Designing a minibinder against a DivIVA domain-containing protein

The target is a DivIVA domain-containing protein from Nonomuraea, or possibly one domain of it.

Target sequence: MRSGYDPAEVDALIGRIESTLGRGMPTVEPVTADDVRRATFRAKRGGYVETAVDFALEAFVVALETQAKRPVRLAMAEPTGEMLREEWFETQAARVERVAFRPGRMGTGYNEDEIDAFLDRIVATLRGTTDFPVTAKEVRAAKFSTVLFRSGYLIADVDSFLAGIADVLEQRR

Starting binder sequence: NNLPERLLSLLETIIEQFFSPDSKEYKRTMKRLDRARKALKSGDEREFERNFKKFVKALIRDLREKMKEEQ

Computed backbone of the complex, before any changes:
């Protein structure tokens, strides 16, 4: 049985990478590309094949670098402590206020007024300034008019953004 | 947890996160991922290693090109 990387140590790092890239429950302790580069593992009989692990980690390093250069994802790690939650929800509200969607293709796109009004309701919900908050279920079920002969918001951009908002709203409950 | 399957699943998540399903990058990296999965299921370690290396190298190239476009 050949020596390889300690499975427990590799699994722990992979779990942190999964959380950082958004595949599982978010964590407040994200891993950076540099953390992955500096990672070392003890040798263990019957451990993971080193070359396969090393190749995968190189891809994860590049993915983490690419993610770090993008705007902060709307669905962030679950906050710890009540103050972090309040700040996190306010950060999400500010993001919704500042969101910009690409214009839709000629003749198609969501009605901008309907989207803007819905986003205003979401902001009020995240800030706790409405008696009629929007739920995750409501966001997922929302339907909007399309425009045929004028510019609207690109449907794919809106749908993707709202899917992330639904996840944020589930965390408020 | 089977590490090779876990690594492939995480790399698939990366493809989904960074590339549109309509893009040529998505289509070709998913084909390479599928080849690596087939080799893994067949139990042929040499075939898996070969396909996994090709897949990872191509994915890294595509991710780096994506990062340059977003600069």
């Amino acid at each position: 049985m050949r020596s390889g990387y300690d499975p427990a140590e590799v699994d722990a790092l992979i779990g942190r990478i999964e959380s950082t890239l958004g595949r599982g429950m978010p964590t407040v302790e994200p891993v950076t590309a540099d953390d992955v580069r500096r990672a070392t593992f003890r040798a263990k009989r019957g451990g993971y094949v080193e070359t396969a692990v090393d190749f995968a980690l190189e891809a994860f390093v590049v993915a983490l670098e690419t993610q770090a250069k993008r705007p902060v994802r709307l669905a962030m790690a679950e906050p710890t402590g009540e103050m972090l939650r309040e700040e996190w929800f306010e950060t999400q509200a500010a993001r919704v206020e500042r969101v910009a969607f690409r214009p839709g293709r000629m003749g198609t796109g969501y009605n901008e007024d309907e989207i803007d009004a819905f986003l205003d309701r979401i902001v009020a919900t995240l800030r706790g300034t409405t008696d009629f908050p929007v739920t995750a279920k409501e966001v997922r079920a929302a339907k909007f008019s399309t425009v045929l002969f004028r510019s609207g918001y690109l449907i794919a951009d809106v749908d993707s953004f709202l899917a992330g908002i639904a996840d944020v709203l589930e965390q408020r409950r | 947890n089977n590490l090779p399957e876990r690594l492939l699943s995480l790399l698939e998540t990366i493809i989904e996160q960074f590339f549109s399903p309509d893009s040529k990058e998505y289509k070709r990296t998913m084909k390479r991922l599928d080849r690596a999965r087939k080799a893994l299921k067949s139990g042929d370690e040499r075939e898996f290693e070969r396909n996994f290396k090709k897949f990872v190298k191509a994915l890294i190239r595509d991710l780096r090109e994506k990062m340059k476009e977003e600069q």

All structures here are modeled, and every effect on binding is a prediction that no experiment has tested.

What happens when the starting binder, our first reference, takes the mutations Leu3 to Asp and Leu11 to Phe? The mutant ranks far worse and is dropped. In the reference, Leu3 in the opening loop rests on target Val10 and Tyr48, and Leu11 in helix 1 meets target Phe60. The mutant cannot be placed reliably, so a charge on a nonpolar patch and an oversized ring are only suspects.

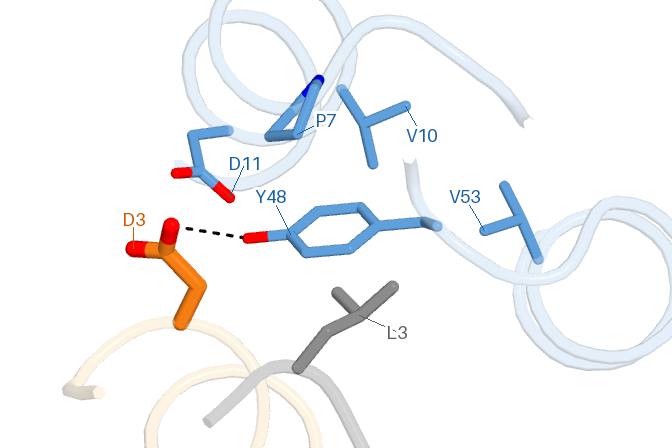
Leu3 to Asp near target Val10 and Tyr48, with the old side chain gray, the new one orange and target residues blue. Only one of the repeated predictions is pictured each time, with dashes for its possible hydrogen bonds; the discussion ignores those that don't recur across predictions.

How does the binder fare with Asn1 to Ser and Val56 to Ile? It ranks higher and becomes the reference. In helix 3, Ile56 keeps valine's contact with target Phe55 and also reaches Ala59, although binder Lys57 leaves Phe55. Ser1 has no lasting partner, so the larger nonpolar side chain at 56 is the likelier contributor, but neither mutation is tested alone.

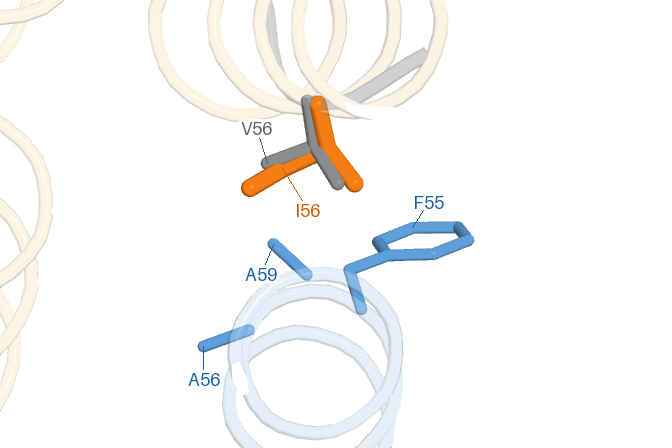
Val56 to Ile beside target Phe55, Ala56 and Ala59, with the old binder overlaid on the new pose.

What comes of Leu11 to Met and Glu12 to Gln, both in binder helix 1? This mutant is inferior by the score. Met11 extends from target Phe60 to Ala56 and Ala59, while binder Phe52 loses target Ala52. Position 12 stays out of steady contact. A longer side chain at 11 may disturb the neighboring packing.

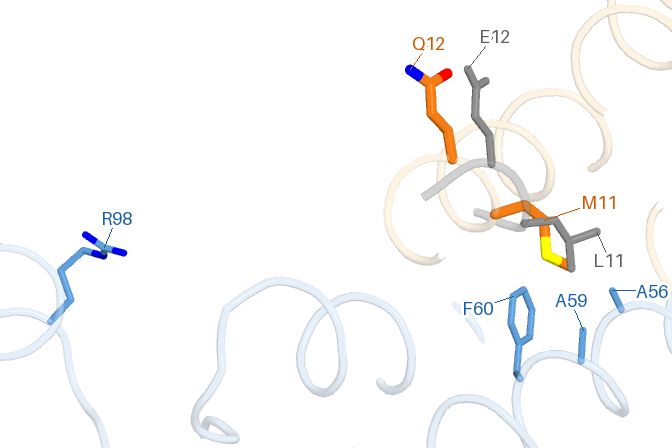
Leu11 to Met and Glu12 to Gln, with target Ala56, Ala59, Phe60 and Arg98.

Where do Glu5 to Val and Ile14 to Met leave the binder? It ranks much lower. Met14 retains target Leu21, Phe60 and Ala63 and adds Ala59. Val5 finds target Phe101, Asp157 and Phe161, outside the main site, while binder Gln17 loses its hydrogen bond to target Gln67. Flexible methionine may fit less snugly than branched isoleucine, but the contacts do not explain so large a fall.

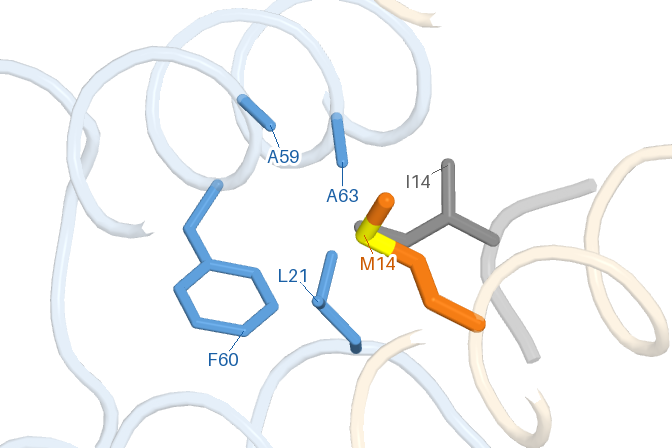
Ile14 to Met among target Leu21, Ala59, Phe60 and Ala63.

What if the binder carries Asn2 to Ile and Leu10 to Gln? The pair ranks worse. Ile2 lies against target Val49, and their backbones share a hydrogen bond. In helix 1, however, Gln10 keeps target Glu18 and Phe60 but loses Ile17. A polar amide is probably a poor substitute for leucine on this largely nonpolar surface.

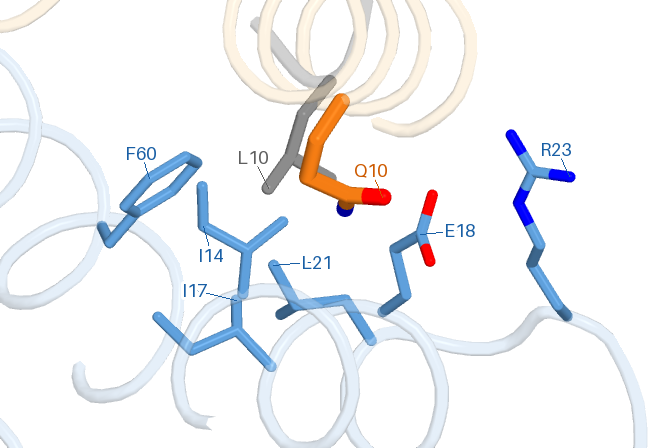
Leu10 to Gln, with target Ile17, Glu18 and Phe60.

Do Leu7 to Val and Met67 to Lys change the binder's standing? It ranks about the same, and the reference stays. Val7 in helix 1 holds target Phe60 and trades Ala56 for Ile14. Lys67, late in helix 3, keeps target Lys69 but loses Thr66. Both seem tolerated, perhaps because valine and lysine's long stem still offer nonpolar surface.

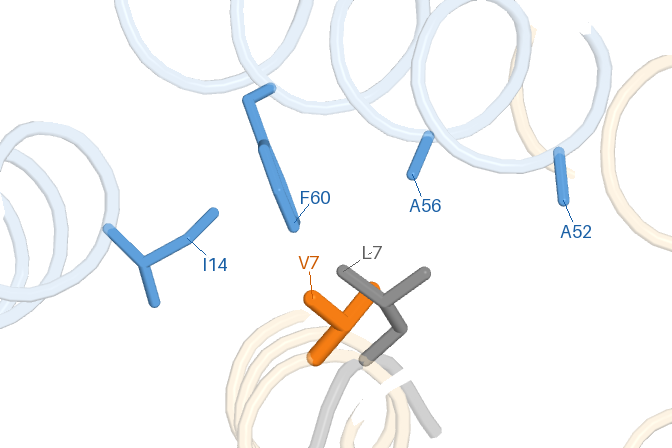
Leu7 to Val near target Ile14, Ala56 and Phe60.

How about Ser1 to Lys with Arg6 to Lys? The score is essentially level, so neither is kept. Binder Lys1 only grazes target Val49. Lys6 in helix 1 still leans on target Ile14 but lacks arginine's salt bridges to Asp11 and Glu18. Those bridges may be dispensable, or a new backbone hydrogen bond between binder Asn2 and target Val49 may compensate.

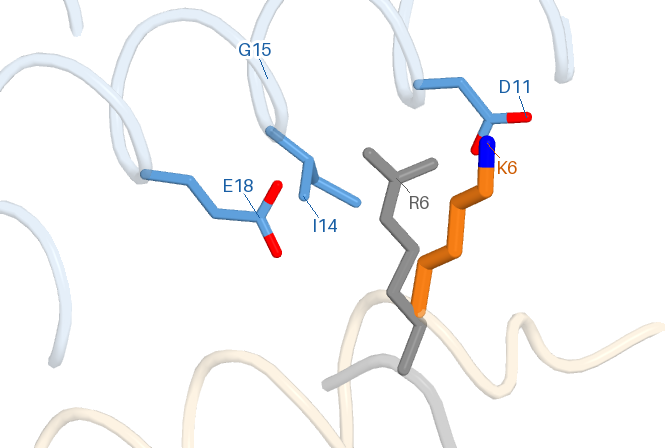
Arg6 to Lys beside target Asp11, Ile14 and Glu18.

What follows from Arg6 to Trp and Met67 to Asn? The mutant is far inferior by the score. Binder Trp6 spreads over target Asp11, Ile14, Tyr48 and Arg102 without salt bridges, and Asn67 keeps only target Thr66. Binder Leu10 also loses target Ile17, and binder Phe18 loses target Arg70. Since lysine gave up the bridges without an overall penalty, bulk or loss of charge at 6 seems more plausible, though Asn67 may contribute.

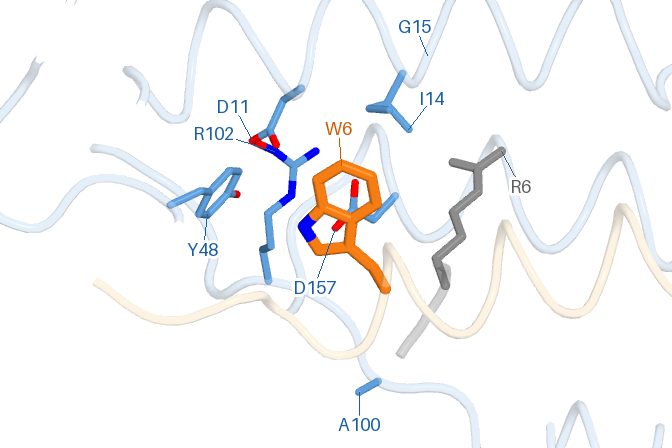
Arg6 to Trp, with target Asp11, Ile14, Tyr48 and Arg102.

How does the binder respond to Arg6 to Phe and Phe18 to Tyr? It ranks far lower. Phe6 puts an uncharged ring against target Asp11 and Ile14. Tyr18, in helix 1, hydrogen bonds to the backbone of target Ala63 and keeps Thr66, but no longer lies against Gln67 or Arg70. Either the ring beside an acidic residue or the reduced packing at 18 could be responsible.

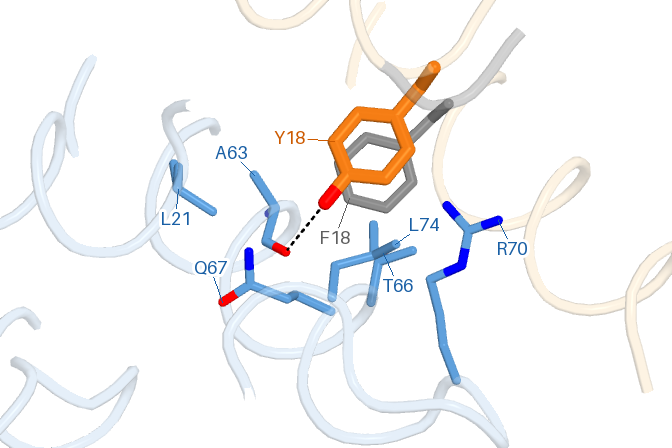
Phe18 to Tyr among target Ala63, Thr66, Gln67 and Arg70.

What is the effect of Ile14 to Glu together with Phe18 to Ile? This binder ranks much worse, and no dependable complex emerges. In the reference, Ile14 covers target Leu21, Phe60 and Ala63, and Phe18 reaches from target Ala63 to Arg70. Burying a carboxylate and removing a broad ring would both be expected to weaken binding.

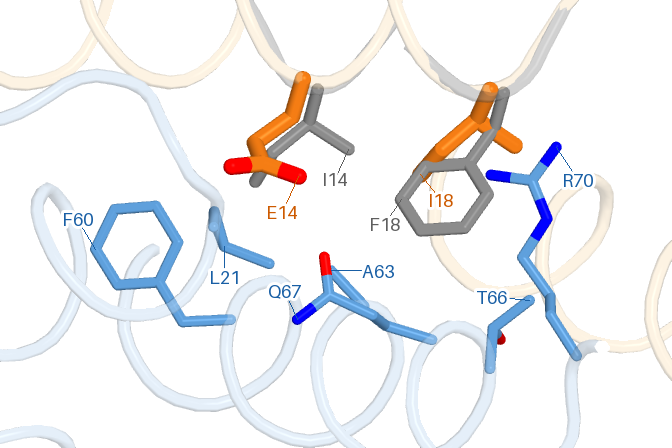
Ile14 to Glu and Phe18 to Ile, overlaid on the reference pose, with target Leu21, Phe60, Ala63 and Arg70.

Where does a binder with Ser1 to Leu and Gln17 to Tyr land? It is superior by the score and takes over as the reference. Leu1 settles on target Val49, and its backbone hydrogen bonds to target Arg102. Binder Asn2 now touches target Gly47 and pairs with the Val49 backbone. Tyr17 gives up the hydrogen bond to target Gln67, merely brushing that residue and Arg70, which suggests that the gain comes from the opening loop.

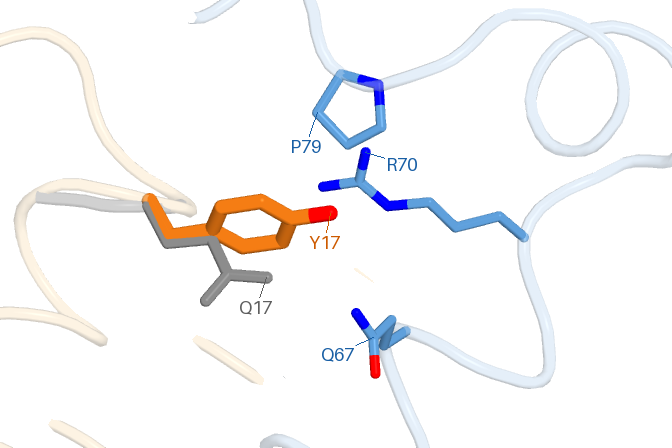
Gln17 to Tyr near target Gln67, Arg70 and Pro79, with the old binder overlaid on the new pose.

What do Pro4 to Phe and Met67 to Gln do to this reference? The mutant ranks far worse. Binder Gln67 preserves the contacts with target Thr66 and Lys69, but position 4 moves from target Tyr48 to Ala52. The binder shifts, its Leu1 leaving target Val49 and its Asn2 leaving target Gly46 and Gly47. Proline's rigidity may be what holds the opening loop in place.

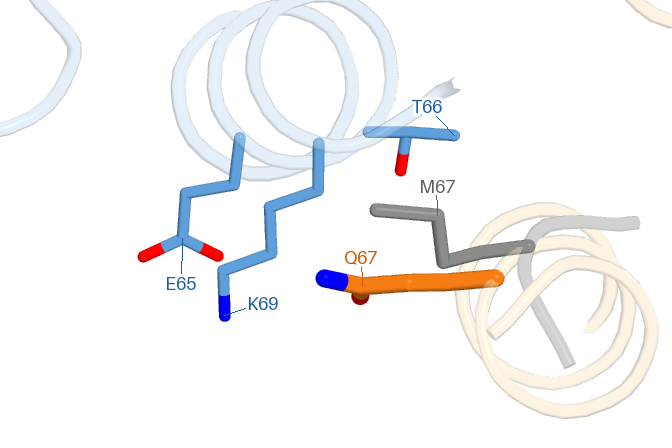
Met67 to Gln beside target Glu65, Thr66 and Lys69.

How do Leu11 to Phe and Phe18 to Lys play out? By the score, they are greatly inferior. Binder Phe11 presses on target Ala56 and Ala59 as well as Phe60. Lys18 hydrogen bonds to the backbone of target Ala63 and keeps Thr66, but loses Gln67 and Arg70. The binder again shifts and sheds loop contacts, possibly through crowding at 11, the missing ring at 18, or both.

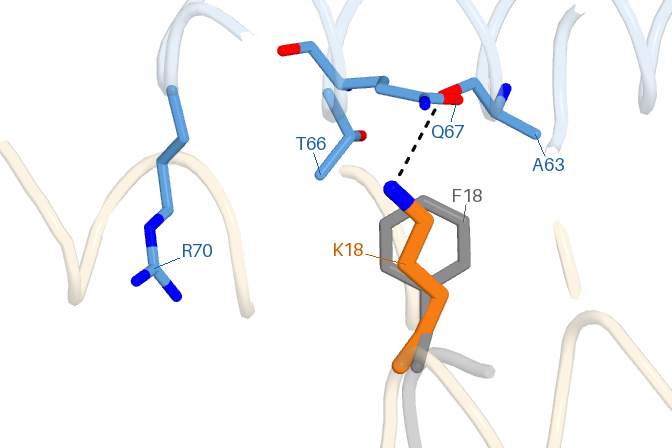
Phe18 to Lys, with target Ala63, Thr66, Gln67 and Arg70.

What results from Leu3 to Asp paired with Arg6 to Ser? The binder ranks far lower, and its position on the target is uncertain. In the reference, Leu3 touches target Ala52, while Arg6 lies along target Ile14 and forms a salt bridge with Glu18. Both mutants with Asp3 lack a reliable pose, which casts suspicion on that charge, though serine also lacks arginine's reach.

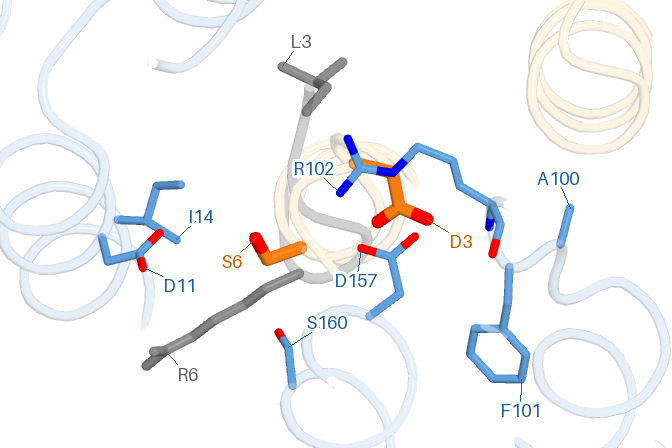
Arg6 to Ser and Leu3 to Asp, overlaid on the reference pose, with target Asp11, Ile14 and Arg102.

What happens with Tyr17 to Asn and Ala58 to Met? The mutant ranks better and becomes the reference. The small amide of binder Asn17 hydrogen bonds to the backbone of target Leu21, replacing tyrosine's glancing contacts, and binder Glu70 gains packing against target Arg70. Met58 in helix 3 has no steady target partner. The new bond is an appealing explanation, although Met58 could act within the binder.

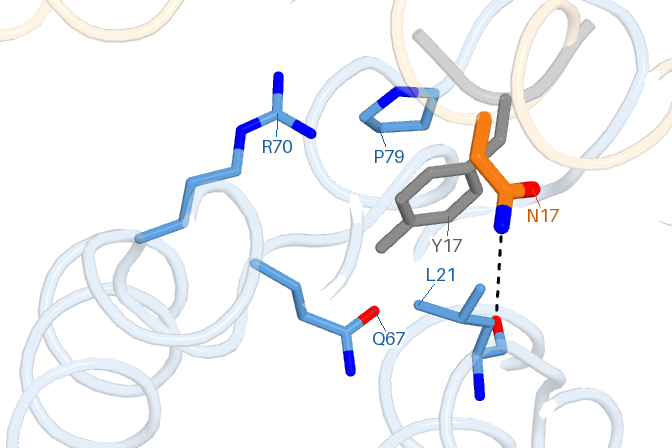
Tyr17 to Asn near target Leu21, Gln67 and Arg70.

How do Phe52 to Tyr and Met67 to Gln, both in binder helix 3, compare? They rank roughly level with the reference, which is retained. Tyr52 keeps target Ala52 and Phe55, loses Ala56 and hydrogen bonds to the Ala52 backbone, perhaps an even exchange. Gln67 again matches methionine's contacts, suggesting that Pro4 to Phe drove the earlier fall.

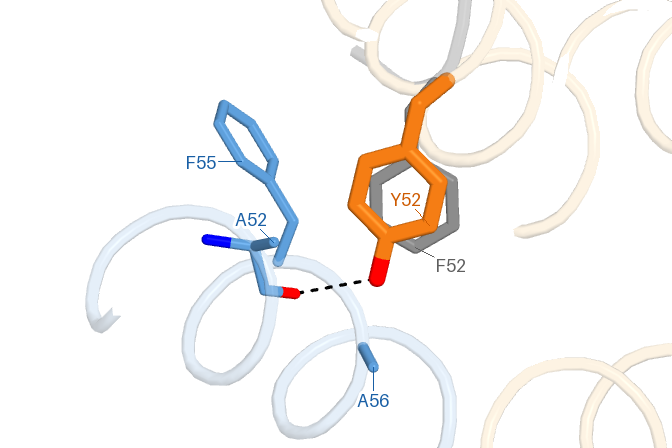
Phe52 to Tyr beside target Ala52, Phe55 and Ala56.

What about Leu7 to Phe with Phe52 to Val? This combination ranks much worse. Binder Phe7 adds target Val10 and Tyr48 to leucine's partners, Ile14, Val53 and Ala56. Val52, however, loses its hold on target Ala52, Phe55 and Ala56. Valine is probably too short to reach that patch, and the extra bulk at 7 may carry its own cost.

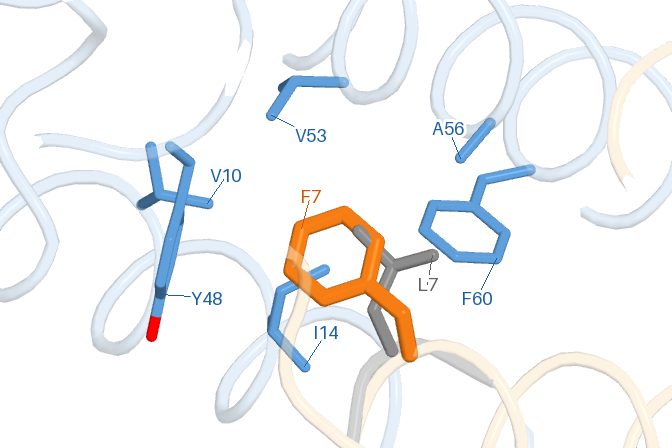
Leu7 to Phe among target Val10, Ile14, Tyr48, Val53 and Ala56.

Where do Asn2 to Ser and Leu11 to Phe put the binder? It is far inferior by the score. Ser2 loses asparagine's contacts along target Gly46 to Val49, while binder Leu1 leaves target Val49 and binder Pro4 leaves target Tyr48. Phe11 again reaches target Ala56 and Ala59. Every mutant that enlarges position 11 ranks lower, suggesting limited room, although each carries a second mutation.

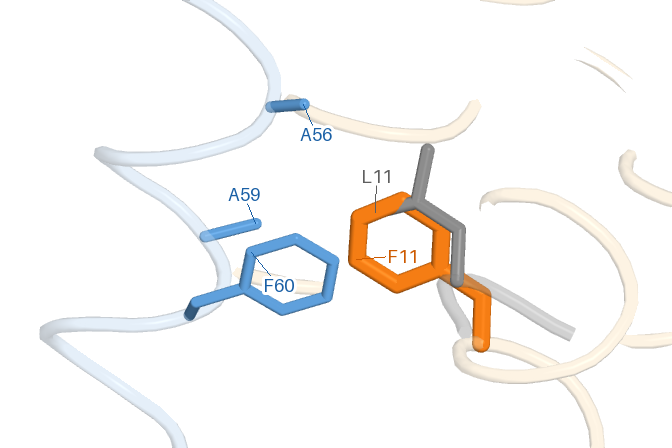
Leu11 to Phe, with target Ala56, Ala59 and Phe60.

The best design overall carries Asn1 to Leu, Gln17 to Asn, Val56 to Ile and Ala58 to Met. It ranks far higher than the start, and its interface is predicted with confidence.

Final binder sequence: LNLPERLLSLLETIIENFFSPDSKEYKRTMKRLDRARKALKSGDEREFERNFKKFIKMLIRDLREKMKEEQ

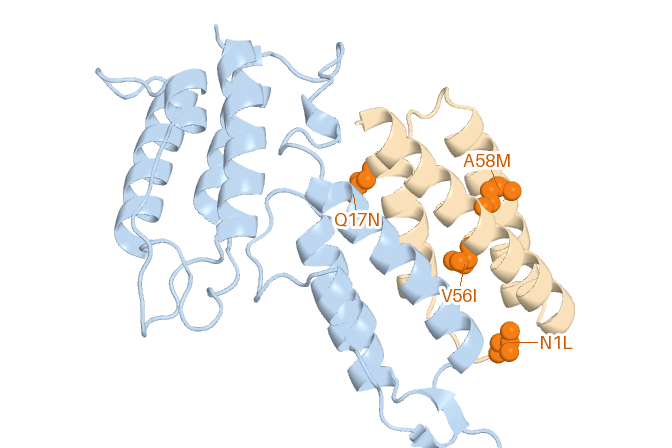
The whole final complex, with the target pale blue, the binder pale orange and side chains that differ from the start as orange spheres.

The predictions favor a binder with a nonpolar face across two helices. On helix 1, aliphatic Leu7, Leu10, Leu11 and Ile14 cover the target surface around Ile14, Ile17, Leu21 and Phe60, while binder Phe18 reaches from target Ala63 to Arg70. On helix 3, an aromatic ring at 52 and isoleucine at 56 suit the patch around target Phe55. Binder Ile60 and Leu63, never varied, continue that face to target Val62.

At the edges, the models favor an opening loop with Leu1, Asn2 and Pro4 along target Gly46 to Val49, a nonpolar residue at 3, a long positive side chain at 6 and a small amide at 17. Binder position 67 tolerates methionine, glutamine or lysine. Because the mutations come in pairs, individual blame is tentative, but the predictions argue against acidic residues at binder positions 3 and 14, aromatic rings at 4 and 6, a polar residue at 10, extra bulk at 11, a small side chain at 52, and replacing Ile14 or Phe18.